The starting design is a 63-residue minibinder built from helices and strands, and the modelling finds no reliable way to seat it on its target, an archaeal non-specific serine/threonine protein kinase (possibly a single domain of it).

Target sequence: MNPNDCNLNYVWPSWLLLKCIAKGAEADIYITSWNGQNSILKIRKKKDYRVHSLDTRIRTLRTIREAKMISESKSFGIPTPLVYFVDEKKCKIYLQFIKGKLVRDLSLKQIVKTCKEIGKMVGTLHRNGIMHGDLTTSNFILSQKRLVILDFGLSQKTGAIDDYAIDLRLFKEVLNSAHALIVDDAWISFVRGYRSILGKTLTEKVINEVSVIEKRGRYANVV

Starting binder: MKIKYFKLTLEGDDWEKKEITKEEFKKLLKEYAKSDDPFLKNSAEFYLKHRKGSGAIYIEKVN

This is the structural model for those sequences.
Amino acid sequence: MNPNDCNLNYVWPSWLLLKCIAKGAEADIYITSWNGQNSILKIRKKKDYRVHSLDTRIRTLRTIREAKMISESKSFGIPTPLVYFVDEKKCKIYLQFIKGKLVRDLSLKQIVKTCKEIGKMVGTLHRNGIMHGDLTTSNFILSQKRLVILDFGLSQKTGAIDDYAIDLRLFKEVLNSAHALIVDDAWISFVRGYRSILGKTLTEKVINEVSVIEKRGRYANVV
Amino acid sequence: MKIKYFKLTLEGDDWEKKEITKEEFKKLLKEYAKSDDPFLKNSAEFYLKHRKGSGAIYIEKVN
Repeated sequence: MNPNDCNLNYVWPSWLLLKCIAKGAEADIYITSWNGQNSILKIRKKKDYRVHSLDTRIRTLRTIREAKMISESKSFGIPTPLVYFVDEKKCKIYLQFIKGKLVRDLSLKQIVKTCKEIGKMVGTLHRNGIMHGDLTTSNFILSQKRLVILDFGLSQKTGAIDDYAIDLRLFKEVLNSAHALIVDDAWISFVRGYRSILGKTLTEKVINEVSVIEKRGRYANVV
Repeated sequence: MKIKYFKLTLEGDDWEKKEITKEEFKKLLKEYAKSDDPFLKNSAEFYLKHRKGSGAIYIEKVN
């Protein structure tokens, strides 16, 4: 379970020292207070199946990489949580707690409305060679009329159209599975936003690859 | 590609973004690295080590 499955629109008391709100395969997520501010704390877990020195290096590099990806995405004008502190030795990242509602928890009309802006944000990432890797409606918070993208833990630098298509396919699958009543309208809204940033030619290439992946996946699931 | 430099002021849940010059940015890096405010200090230290910012100071790359 990742932090995006938690309701982040609740203000936690300042006396709360540490509360685990998600346990994942790679990392645990906590609500805490950092320097008088509500904070998300992400801690990457030791993996016993790795040699200790290798495990320490991998967790440290992934912790630093995630913070760098948040920073780089922010440098392209994308609203992200602030990185308050990175404890490299303990593989911890302290992030700004974003007060607001997850997109998945909005009304159907609001979800469709936000999908154009989500499309613009994802288009900006891909235009700049960043694949998010976990595009779900739980990874976007609407905070005071501003959309904020969360969880760069699976993100990577890439120039490959195939990787951009994987991002889009995941988002479309989330719309299909969690928001079926509005999937057509939401997808159209998303693609409009995406195209407005990435341009017609690249968008068509990515969308075509989404269709290829969908066809391949259908055949792979037939038993 | 153009680079814009910013400082951020955090008041509760809100951001106040101000564009600054490259020279002001360098001055703030030095000032913040010596600050008693952990947010300012950590922002500067992360940038100095990794050349990335996501705290009280950062850069934007303009297409």

Every verdict on binding here, like every structure, comes from computation and not from measurement. Each trial alters the parent sequence, meaning the best design so far, and substitutions always refer to binder residues.

## Trial 1: position 37

D37→L replaces an acidic loop residue, whose contacts are unknown, with a hydrophobic one. In silico, it should lower affinity for the target. The variant has no dependable placement either, so contacts cannot explain the loss. The parent sequence keeps D37.

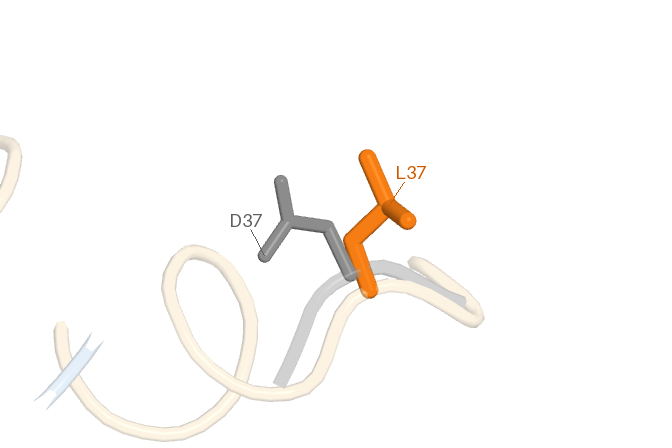
D37→L, with the old binder laid onto the new pose, the old side chain gray and the new one orange; target residues, blue in close-ups, are too distant to appear here. Here and below, any dashes link polar atoms that lie close in one sampled model; the text follows the consensus of the predictions, so the two can differ.

## Trial 2: position 39

F39→Y adds a hydroxyl to an aromatic ring in the binder's second helix that has no established partner. The predicted consequence for complex formation is a loss, and F39 stays. The binder remains unplaced, so a penalty for added polarity is only a guess.

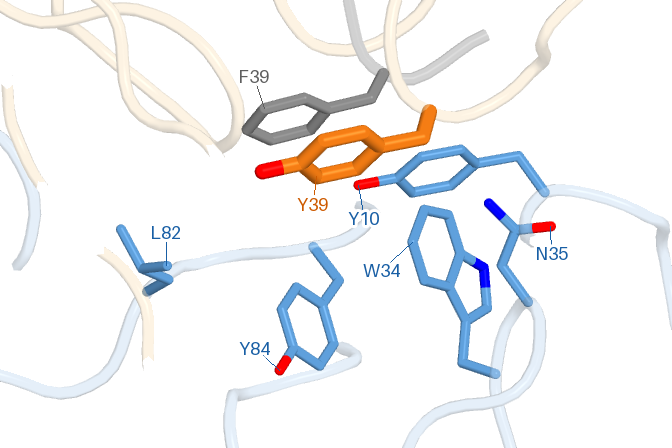
F39→Y with target residues Y10, W34, N35, L82 and Y84.

## Trial 3: positions 39 and 46

F39→D + F46→I exchanges two rings on the second helix, neither with known contacts, for a carboxylate and a branched aliphatic group. The computed call on binding is unfavorable, and both are dropped. No trustworthy pose emerges. Losing aromatic surface may matter, but the two effects cannot be separated.

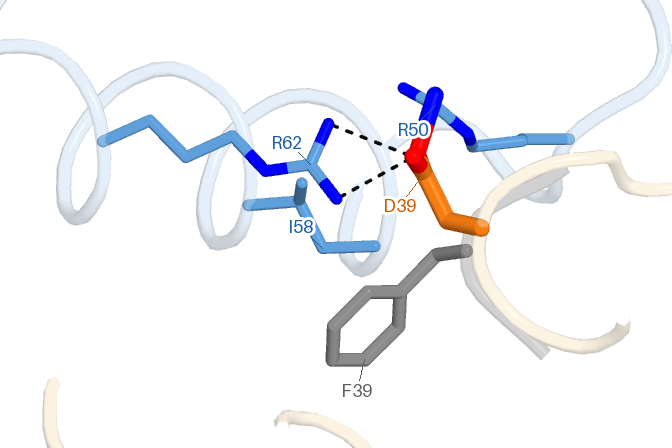
F39→D with target residues R50, I58 and R62, the old binder superposed on the new pose.

## Trial 4: position 46

F46→K changes just one of those rings, this time to a flexible, positively charged side chain. The model predicts impaired binding, so F46 is retained. The complex is still undefined, though the result would fit a preference for a nonpolar residue here.

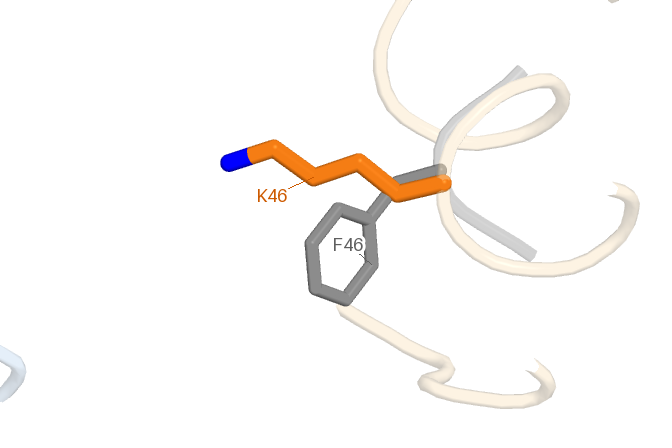
F46→K, the old binder superposed on the new pose, with no target residue near enough to draw.

## Trial 5: position 39

F39→V trades the other ring, its partners still unknown, for a smaller hydrophobic group. In silico, this should leave affinity about the same. V39 does find a place against target A67 and V83, but the parent sequence is unchanged. Since valine is tolerated and tyrosine is not, nonpolar character may count for more here than aromaticity.

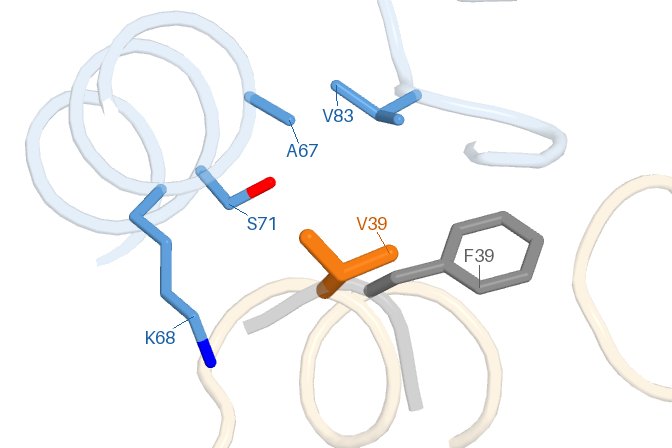
F39→V with target residues A67, K68, S71 and V83, the old binder overlaid on the new pose.

## Trial 6: positions 61 and 63

K61→I + N63→Q removes a positive charge from the third strand and lengthens the amide at the binder's tail. Neither original residue has assignable contacts. The expected consequence is a loss of binding, and the pair is discarded. Without a credible pose, the cause stays open.

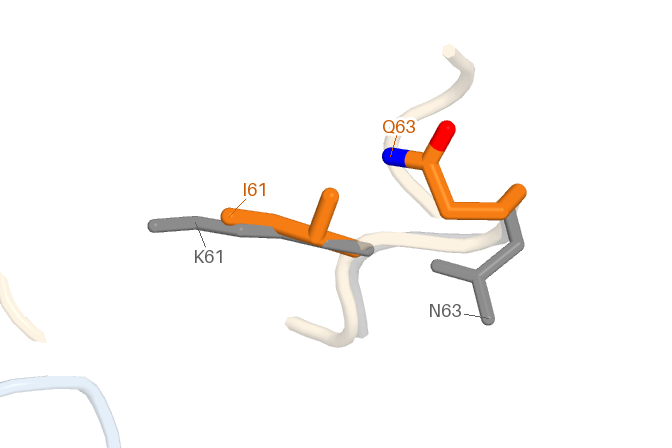
K61→I + N63→Q, the old binder overlaid on the new pose, with no target residue in drawing range.

## Trial 7: position 61

K61→F puts an aromatic ring in place of the same lysine, with no accompanying change. The computed call is unfavorable, and K61 stays. The binder again fails to settle, but both variants with a hydrophobic residue here fare worse, which suggests that the lysine's charge or polarity is useful.

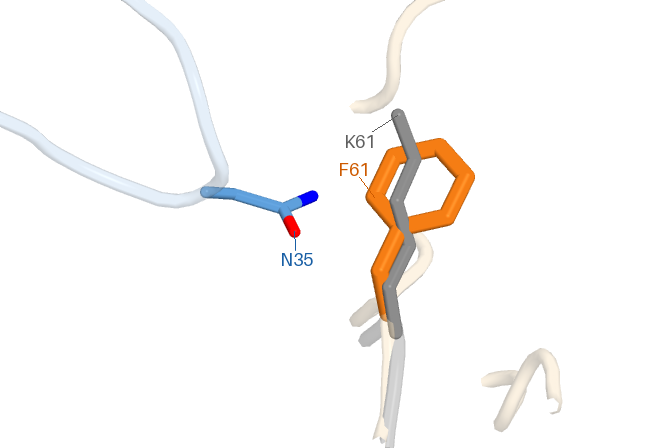
K61→F with target residue N35, the old binder superposed on the new pose.

## Trial 8: position 50

H50→Y replaces a histidine in the second helix, with no defined partner, by a larger phenolic side chain. The model predicts improved binding. The binder now has a definite pose, in which Y50 rests against target I64 and K68 and hydrogen-bonds to target E88. Tyrosine plausibly suits this helical patch because its ring covers the isoleucine and the lysine's hydrocarbon stem while its hydroxyl reaches the carboxylate. This variant becomes the parent sequence.

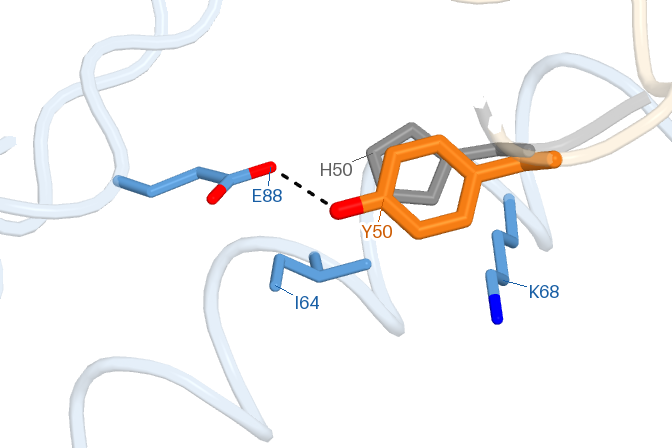
H50→Y with target residues I64, K68 and E88.

## Trial 9: positions 50 and 60

Y50→Q + E60→G changes that tyrosine, along with a third-strand glutamate that only grazes target K74, S75 and G77. In silico, the pair should sharply lower affinity. The defined pose disappears. Glutamine probably cannot reproduce the ring's packing, and glycine may loosen the strand, so either could be responsible. Neither is kept.

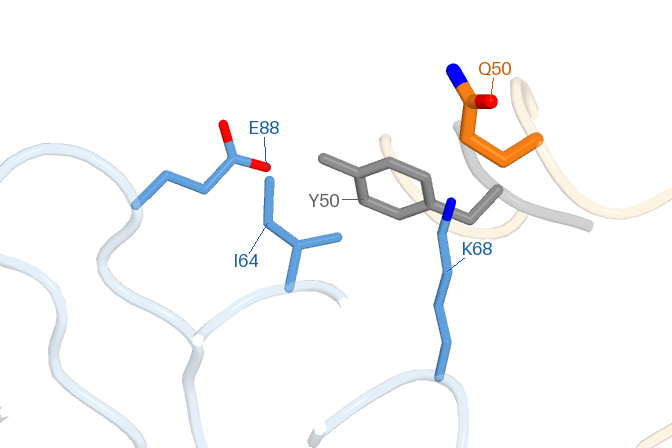
Y50→Q with target residues I64, K68 and E88, the variant laid onto the parent sequence's pose.

## Trial 10: positions 8 and 18

L8→V + K18→E shortens a first-strand residue lying against target L82 and reverses a second-strand charge that has no consistent target contact. The predicted consequence for complex formation is a large gain, and both join the parent sequence.

V8 still meets L82, and E18 still lacks a steady partner. The new contacts arise elsewhere: binder L10 touches target Y84, binder D13 touches target K99, and binder K61 forms a salt bridge with target E72. Valine's preference for strands or the altered charge may adjust how the sheet sits, but neither substitution can be credited alone.

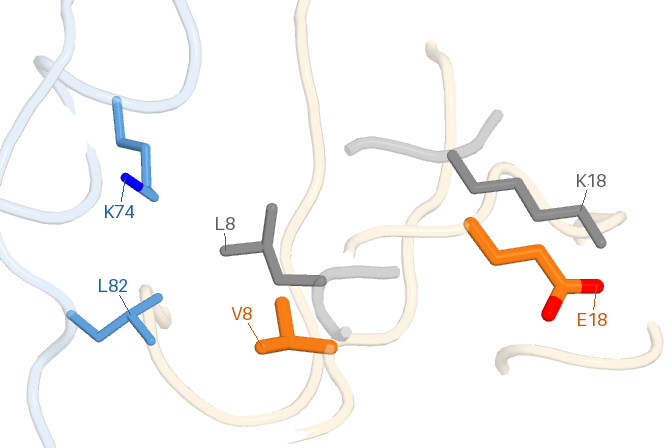
L8→V + K18→E with target residues K74 and L82.

## Trial 11: position 59

I59→V trims one carbon from a third-strand residue that brushes target K74 and S75. The computed call is neutral. V59 keeps only a faint contact with S75, so this side chain probably contributes little to the interface. The parent sequence retains I59.

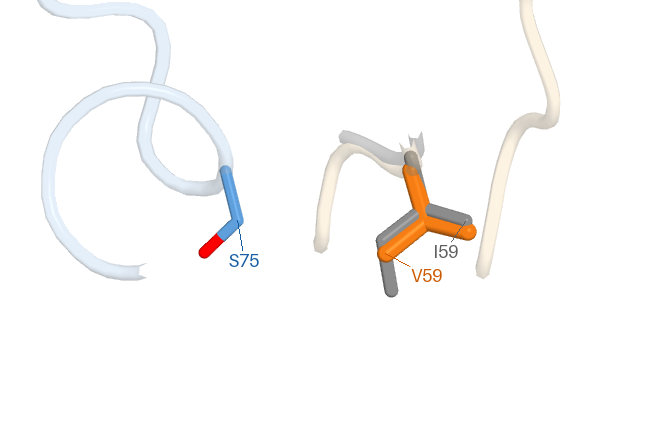
I59→V with target residue S75.

## Trial 12: position 60

E60→R reverses the charge of the neighbouring residue, which at this stage lightly touches target K74 and S75. The model predicts improved binding. R60 lies against target S75 and G77, and binder W15 gains a hydrogen bond to target Q96. Arginine's longer reach is a likelier explanation than charge pairing, since it forms no salt bridge. R60 is carried forward.

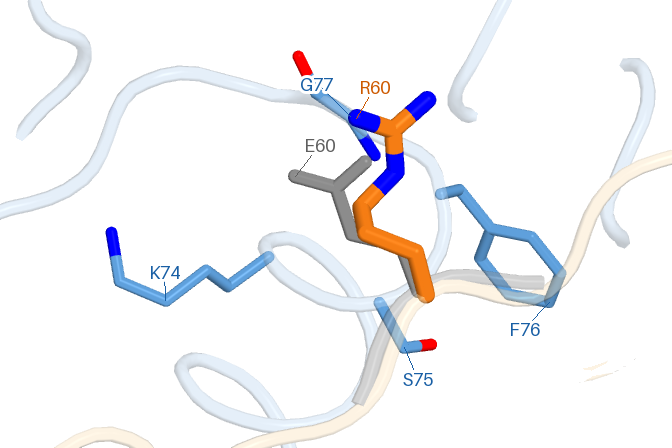
E60→R with target residues K74, S75, F76 and G77.

## Trial 13: positions 50 and 61

Y50→V + K61→S shrinks two side chains. Y50 contacts target I64, K68 and E88, while K61 pairs with target E72, lies along S75 and F76, and shares a backbone hydrogen bond with S75. In silico, these substitutions should greatly lower affinity. No reliable pose survives, plausibly because valine lacks the ring and hydroxyl and serine lacks the length and charge. Their shares of the loss are unknown, and both are rejected.

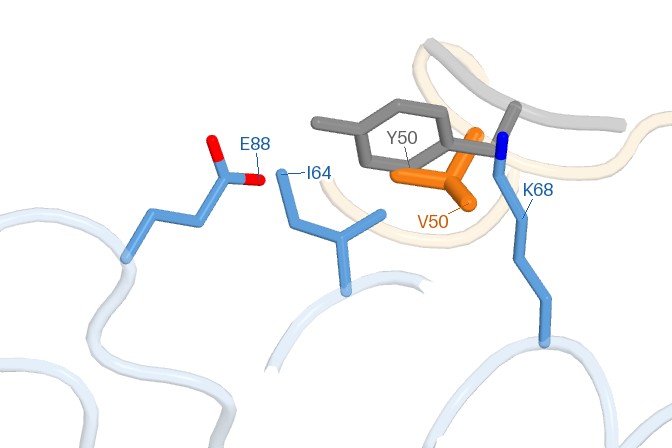
Y50→V with target residues I64, K68 and E88, the variant overlaid on the parent sequence's pose.

## Trial 14: positions 15 and 49

W15→Q + K49→H replaces a second-strand tryptophan that covers target L82 and hydrogen-bonds to Q96, and a second-helix lysine that forms a salt bridge with target E88. The expected consequence is a large loss of binding, so the parent sequence stands. The variant cannot be placed with confidence. Glutamine offers less nonpolar surface, and histidine is shorter than lysine and mostly neutral, so either change could contribute.

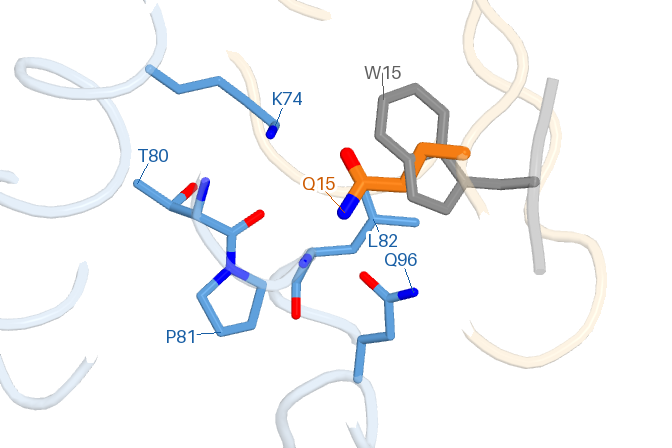
W15→Q with target residues K74, T80, P81, L82 and Q96, the variant superposed on the parent sequence's pose.

## Trial 15: positions 58 and 61

Y58→D + K61→T alters the third strand, where Y58 leans on target K74 and K61 engages target E72, S75 and F76. The computed call is strongly unfavorable, and neither is adopted. The binder loses its defined position. Any attraction between aspartate and K74 seems not to offset losing both the ring and the salt bridge, though neither substitution is tested alone.

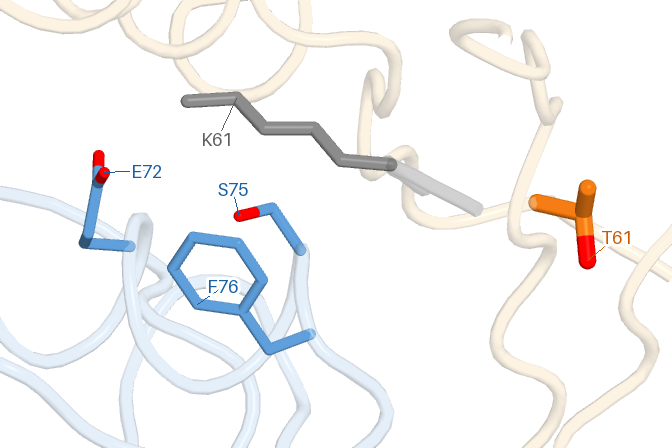
K61→T with target residues E72, S75 and F76, the variant laid onto the parent sequence's pose.

## What the predictions favor

The best design carries H50→Y + L8→V + K18→E + E60→R. It ranks far above the start and has a confidently predicted interface.

Final binder: MKIKYFKVTLEGDDWEKEEITKEEFKKLLKEYAKSDDPFLKNSAEFYLKYRKGSGAIYIRKVN

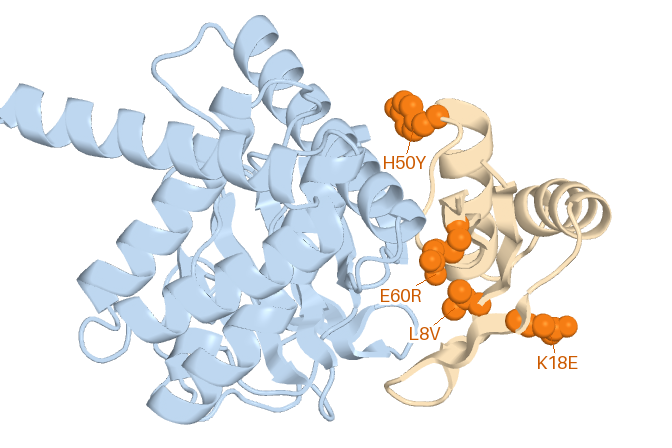
The final complex, with the target pale blue, the binder pale orange and side chains that differ from the start as orange spheres.

On the binder's second helix, the predictions favor a ring with a hydrogen-bonding tip at position 50, facing target I64, K68 and E88, with a lysine at 49 to pair with E88. Nonpolar side chains suit position 39, where phenylalanine meets target W34 and Y84, and position 46, where it meets A67 and V86. The following loop adds contacts that no trial tests, including a salt bridge from binder K52 to target E72 and a backbone hydrogen bond from binder S54 to target V83.

On the sheet, the favored design covers target L82 with V8 and W15 and sets the ring of Y58 against target K74. Long, basic side chains suit positions 60 and 61, with arginine lying along target S75 and G77 and lysine reaching E72. Position 59 accepts either isoleucine or valine.

The predictions argue against polar replacements at 39 or 46 and hydrophobic or short ones at 61. They also caution against giving up the rings at 15, 50 and 58 or the charge at 49, although the evidence for each of those losses comes from paired substitutions.